Target, the molybdopterin synthase sulfur carrier subunit from Nesterenkonia: MSEHETRAVTVRLYAAAAEAAGTHELTVAVDQHPLPLTQLLEELSGRSRELARVCGQSSCLVNGTRTRAEAGTVRPGDIVDVLPPFAGG

Starting nanobody: EVQLLESGGGLVQAGDSLRLSCAASGRTSSNYAMGWFRQAPGKEREFVAAIGLIGDSTYYADSVKGRFTISRDNAKNTVYLQMNSLKPEDTAIYYCAADRFEFDGGGYSESLFLYWGQGTQVTVSS

Predicted starting complex, target first:
Amino acid sequence: MSEHETRAVTVRLYAAAAEAAGTHELTVAVDQHPLPLTQLLEELSGRSRELARVCGQSSCLVNGTRTRAEAGTVRPGDIVDVLPPFAGG
Amino acid sequence: EVQLLESGGGLVQAGDSLRLSCAASGRTSSNYAMGWFRQAPGKEREFVAAIGLIGDSTYYADSVKGRFTISRDNAKNTVYLQMNSLKPEDTAIYYCAADRFEFDGGGYSESLFLYWGQGTQVTVSS
């Protein structure tokens, strides 16, 4: 395990989110913890218009637990899954 | 938001060494993937080196491997590019770049970096 895993959050991207980002996985370092999940999603959304659209329609898991963006936080070592809607999305 | 300021460029002779610095302000450099790109006259900007978020993950273009070293000093919010055994073909404007996210394998494409410095000129005479 590298020091990156103890100071960073891993984001897994699925379906349209992975397509928009060009990857299925990325890492972000956290300055403060816990980091609001909304802030993480806003930073991800700022990368492109398409990623903003997909993230705005996606649900999230934090360490496997469904978590509402406005209520969630993440800490170093956490894994966030970004799950776009599968039908009609 | 992060602002990047490069320094350390100049005129040197082939075989010399030079160290570029990129000072980050606004947020700590350890929270950004950082990279160096360069653009020679009449050519497209090309990747030189990158260092990942917090830690030692480094990546290099084949043309500079073994000669250039990227490093980070988190206490100073500064990333360095140590350039050894410089060649005339290393002549370029060198740009520092940063991004909030580290993608799998690091940042090799300029399109993956959202923040850029204004550049510093390196000229290597034969």

Residues are numbered sequentially along each chain, without an antibody scheme. The site spans the target's strand around L26 to A29, the helix carrying E43 and R47, and residues near the N-terminus. The binder's CDR3 lies against the strand and helix, with CDR1 and CDR2 near target A29. Every structure and effect here comes from computation, and none is measured. Each mutant is compared with the parent sequence, the best design up to that point.

Q: Is I54Q with F103L likely to strengthen binding?

A: No, it probably weakens it greatly. In the parent, CDR2's I54 packs against target H4, R7 and A29, and CDR3's F103 against target T23, L26 and R47. The mutant has no reliable pose, and either a polar glutamine or a smaller leucine could be responsible.

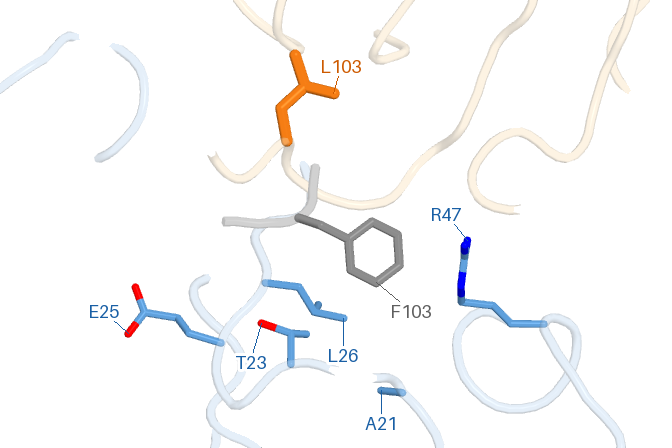
F103L overlaid on the parent's pose near target T23, L26 and R47, with the old side chain gray, the new one orange and target residues blue. Each close-up shows one of several predicted models, with close polar atoms joined by dashes; the discussion ignores those that don't recur across predictions.

Q: What happens to binding in the D56G, L112S mutant?

A: It likely stays put, and the parent is retained. Position 56 in CDR2 makes no steady contact either way. CDR3's position 112 hydrogen-bonds to target R47 through its backbone, which serine can also do, and binder S111 adds a similar bond.

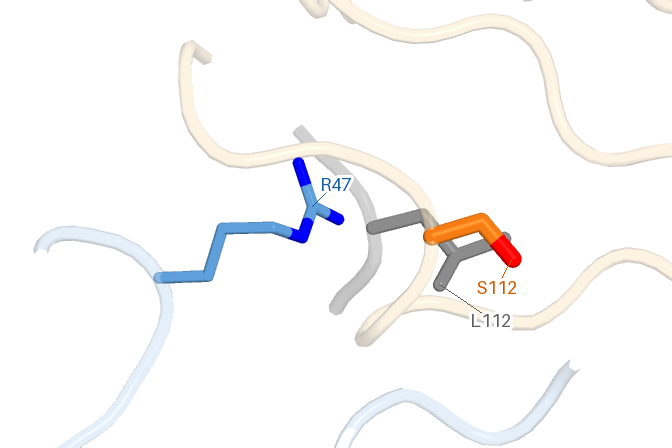
L112S beside target R47.

Q: Does combining I54D, D99H and E102G sacrifice binding strength?

A: Yes, much of the predicted strength goes, and no credible pose remains. Aspartate puts charge at a packing position, while histidine removes CDR3's salt bridge from D99 to target R47. Glycine could keep E102's backbone bond to target T27, but may make the loop too flexible.

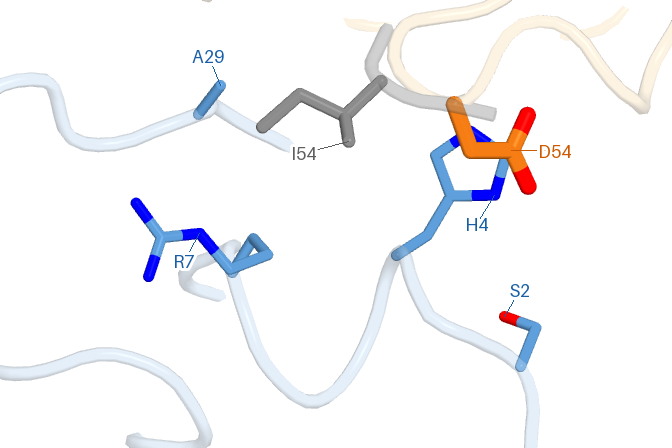
I54D overlaid on the parent's pose near target H4, R7 and A29.

Q: Do I54V, R100S and F103D help or hurt?

A: They hurt predicted binding badly, leaving the pose uncertain. CDR3's R100 normally packs on target V28, hydrogen-bonds to the A29 backbone and forms a salt bridge with E43. Serine lacks the reach and charge for this, and the other substitutions also remove nonpolar surface.

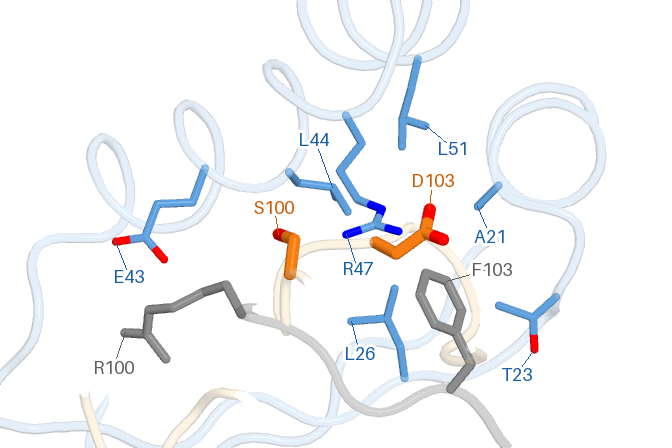
R100S and F103D overlaid on the parent's pose near target T23, L26, E43 and R47.

Q: Is the L53F, G55D, F103W mutant harmful or helpful?

A: Very harmful, the prediction suggests, with no dependable pose. CDR2's L53 rests on target T27, V28 and A29, while its G55 has no steady partner. Larger rings at 53 and 103 may crowd the interface, or losing glycine may strain CDR2.

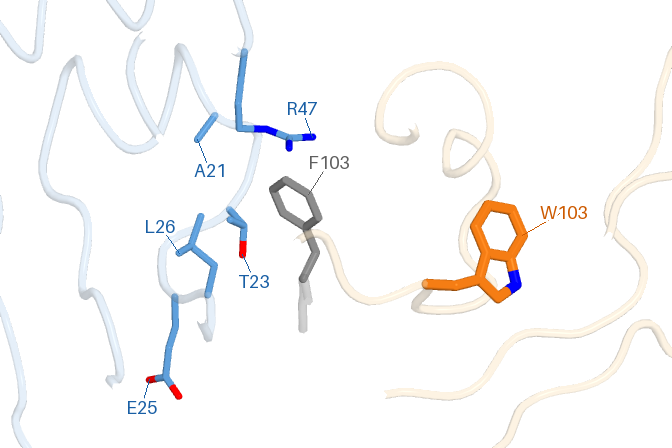
F103W overlaid on the parent's pose near target T23, L26 and R47.

Q: Does the N31P, S57K, D99R mutant gain or lose affinity?

A: It loses a great deal of predicted affinity and cannot be placed confidently. Proline cannot reproduce the hydrogen bond from CDR1's N31 to target D31, and arginine at 99 would face a like charge in target R47. Binder S57 has no steady contact to lose.

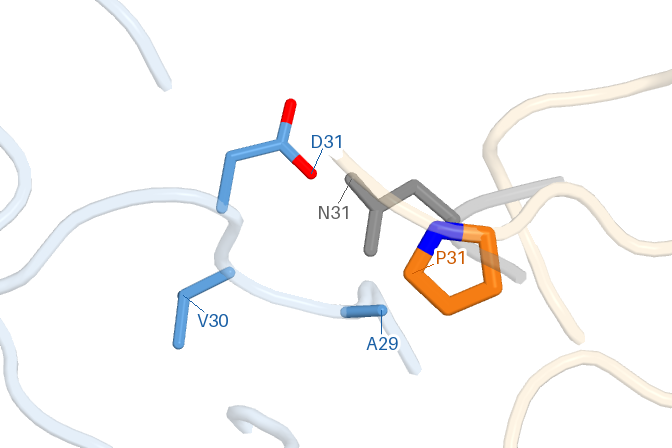
N31P overlaid on the parent's pose near target A29, V30 and D31.

Q: Are L53S, F103I and D104P likely to strengthen binding?

A: Yes, likely, and this mutant becomes the parent sequence. D104 in CDR3 only grazes target T23 and E25, whereas proline packs on E25 and L26. I103 keeps just T23, and S53 lightly touches target R7 and A29. Proline may stiffen the loop and remove repulsion from E25, but its contribution is not isolated.

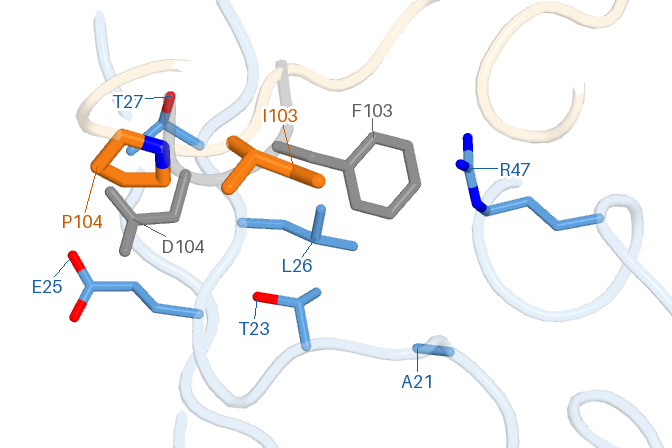
F103I and D104P near target T23, E25 and L26.

Q: What happens to binding with S53G and G107R?

A: It likely goes down. Glycine gives up S53's light contacts, and binder N31 loses a hydrogen bond it makes to target R7 in the parent. CDR3's position 107 has no steady contact before or after. Serine may help organize the region around R7.

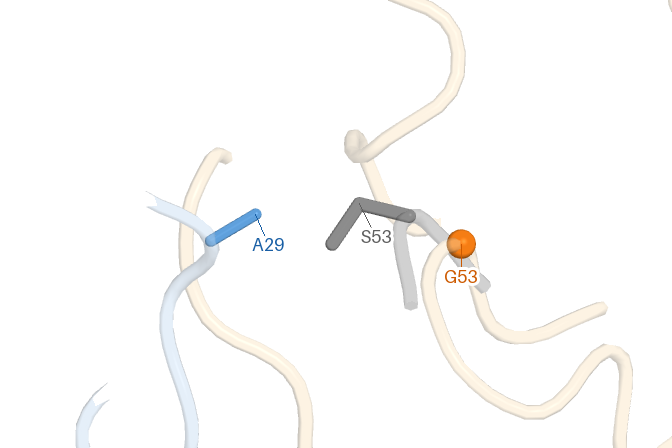
S53G near target A29.

Q: Does R100N with I103R sacrifice binding strength?

A: Yes, heavily in the prediction, which finds no trustworthy pose. Asparagine is too short and neutral to replace R100's salt bridge to target E43. Arginine at 103 also puts a charge where isoleucine packs on target T23.

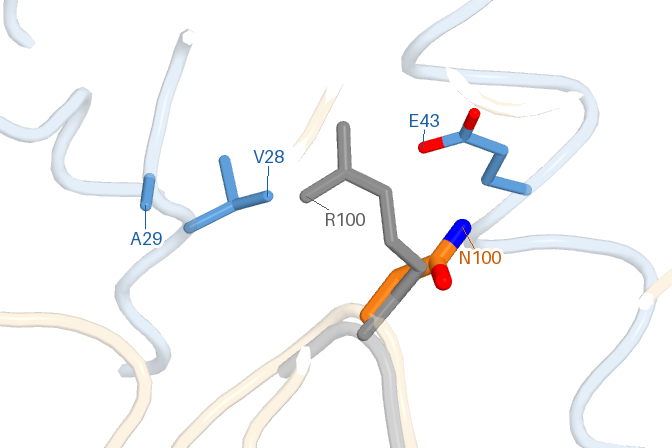
R100N near target V28, A29 and E43.

Q: Do G55H, R100H and E102S help or hurt?

A: They are predicted to hurt severely, and the pose is unresolved. Histidine, shorter than arginine and mostly uncharged, probably serves target E43 poorly. The mutant also adds bulk where G55 brushes target E3 and changes the residue whose backbone pairs with target T27.

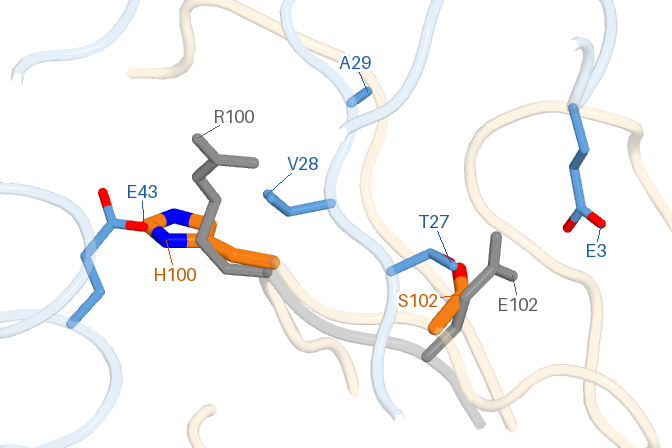
R100H and E102S near target T27, V28, A29 and E43.

Q: Is F101I with L114P harmful or helpful?

A: Strongly harmful to modelled binding, with no convincing pose. CDR3's F101 sits between the target's strand and helix, against L26, V28, L40, E43, L44 and R47. Isoleucine may underfill this largely hydrophobic pocket. L114 only skims target G46 and R47, but proline there could distort the base of CDR3.

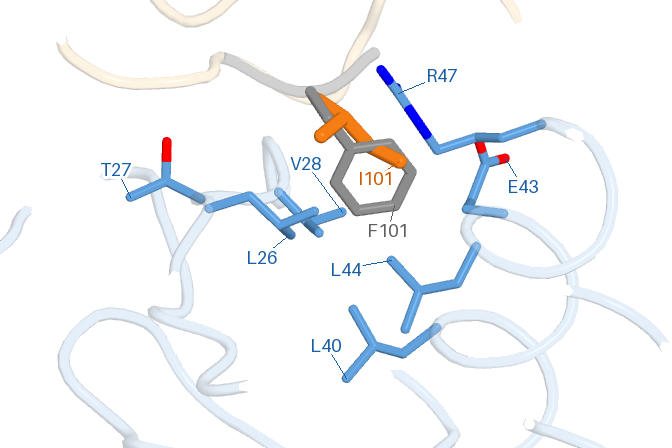
F101I among target L26, V28, L40, E43, L44 and R47.

Q: Does the D99G, I103L mutant gain or lose affinity?

A: It loses predicted affinity. Leucine still packs on target T23, but glycine drops the salt bridge to target R47, and binder N31 loses its hydrogen bond to target D31. New contacts from binder N31, R100 and S111, to target V30, L35 and R47 respectively, apparently fail to compensate.

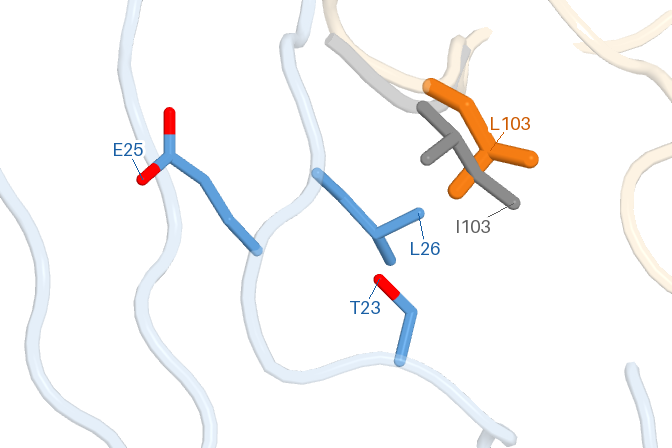
I103L near target T23, E25 and L26.

Q: Is I54N with F101N likely to strengthen binding?

A: No, it probably weakens it sharply, and no firm pose emerges. I54 now packs on target E3, H4, A8, V28 and A29, while F101 fills the pocket. Small polar amides are plausibly poor replacements at both positions.

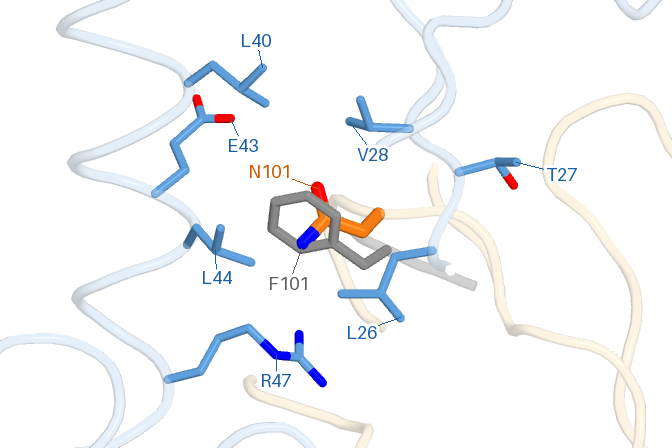
F101N overlaid on the parent's pose among target L26, V28, L40 and L44.

Q: What happens to binding with S53G and P104I?

A: It likely falls steeply, with no reliable pose. The mutant removes serine's side chain near target R7 and the proline ring lying on target E25 and L26. The drop exceeds that of the earlier S53G mutant, which suggests that proline's shape matters.

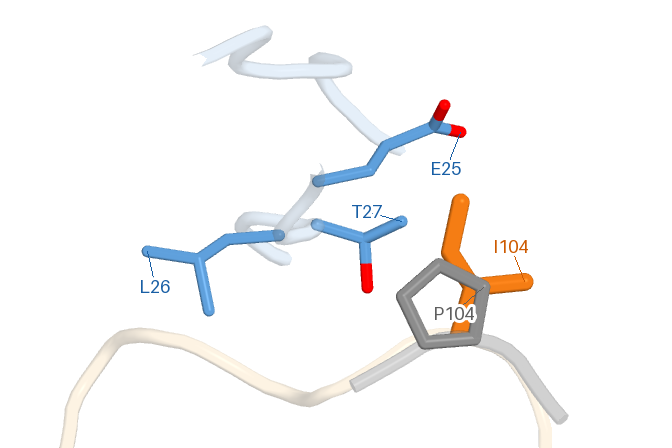
P104I near target E25, L26 and T27.

Q: Does S29I with L112S sacrifice binding strength?

A: No, predicted strength improves, and both substitutions enter the parent sequence. CDR1's position 29 has no steady contact in either form, and position 112 trades its backbone bond to target R47 for a glancing touch. These contacts do not explain the gain.

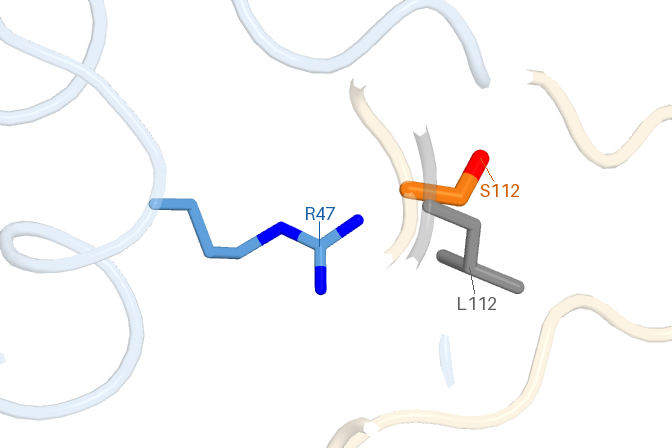
L112S next to target R47.

Q: Do S30V, N31T and S53D help or hurt?

A: They hurt greatly in the prediction. In the parent, binder N31 and the backbones of S30 and S53 hydrogen-bond to target R7. V30 loses contact, T31 packs on target A29 and D31 without asparagine's hydrogen bonds, and binder I54 leaves target A8. D53 gains a salt bridge to R7, which seems unable to replace that network.

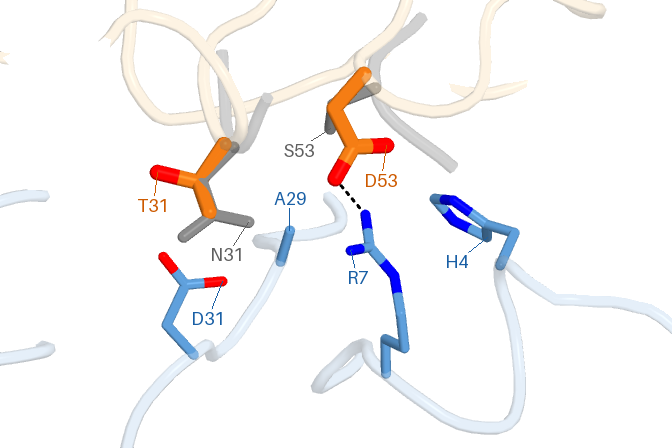
N31T and S53D near target R7, A29 and D31.

Q: Is A33V with G105S harmful or helpful?

A: Helpful, by prediction, so both are carried forward. CDR1's position 33 still has no steady target contact, and CDR3's S105 adds only a faint one with target T23. Better loop support is possible, but the contacts reveal little.

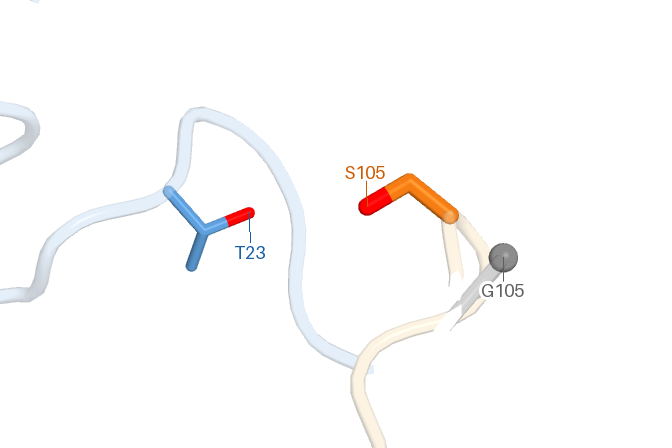
G105S near target T23.

Q: Does the G55D, E110D mutant gain or lose affinity?

A: Neither; predicted affinity is about the same, and the parent stays. Position 55 loses a marginal touch with target E3, and CDR3's position 110 has no steady contact with either acid. Both appear peripheral.

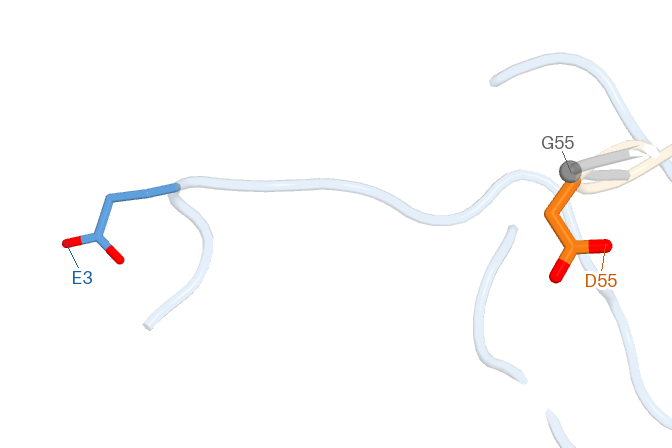
G55D near target E3.

Q: Are I54T, D99W and P104Y likely to strengthen binding?

A: No, they probably weaken it drastically, leaving no credible pose. Threonine offers less nonpolar surface to target E3, H4, A8 and A29. Tryptophan cannot form the salt bridge to target R47, and tyrosine removes proline's constraint beside target E25 and L26.

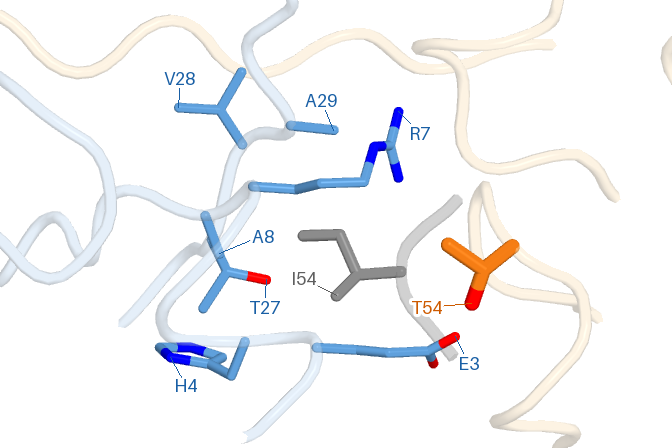
I54T overlaid on the parent's pose near target E3, H4, A8 and A29.

The best design carries S29I, A33V, L53S, F103I, D104P, G105S and L112S. Its predicted binding is far better than the starting nanobody's, with moderate confidence in the interface.

Final sequence: EVQLLESGGGLVQAGDSLRLSCAASGRTISNYVMGWFRQAPGKEREFVAAIGSIGDSTYYADSVKGRFTISRDNAKNTVYLQMNSLKPEDTAIYYCAADRFEIPSGGYSESSFLYWGQGTQVTVSS

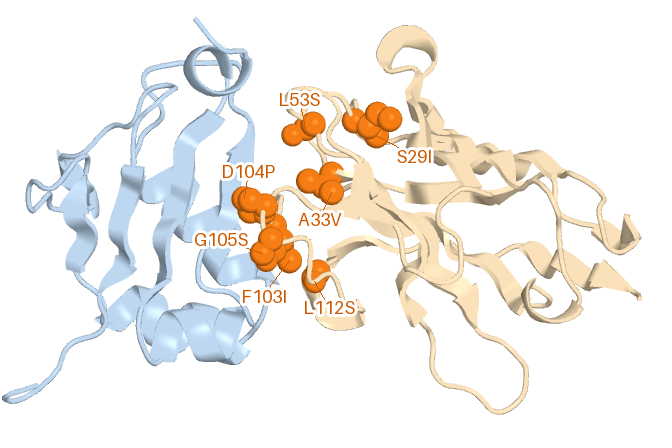
The final complex, with the target pale blue, the binder pale orange and side chains that differ from the start as orange spheres.

The predictions favor a CDR3 with an aromatic F101 in the pocket lined by target L26, V28, L40 and L44. Around it, an acidic D99 meets target R47, a long basic R100 meets target E43, and E102's backbone pairs with target T27. Binder I103 and P104 provide compact nonpolar packing on target T23, E25 and L26. At the other end, the predictions favor a hydrophobic I54 against the target's N-terminal region and A29, with binder S30, N31 and S53 hydrogen-bonding to target R7 and N31 also to target D31.

They disfavor mutants that remove the charges at binder positions 99 or 100, shrink F101, make I54 polar, replace P104 or disrupt the bonds to target R7. Because substitutions always come in groups, each preference for a single position remains an inference.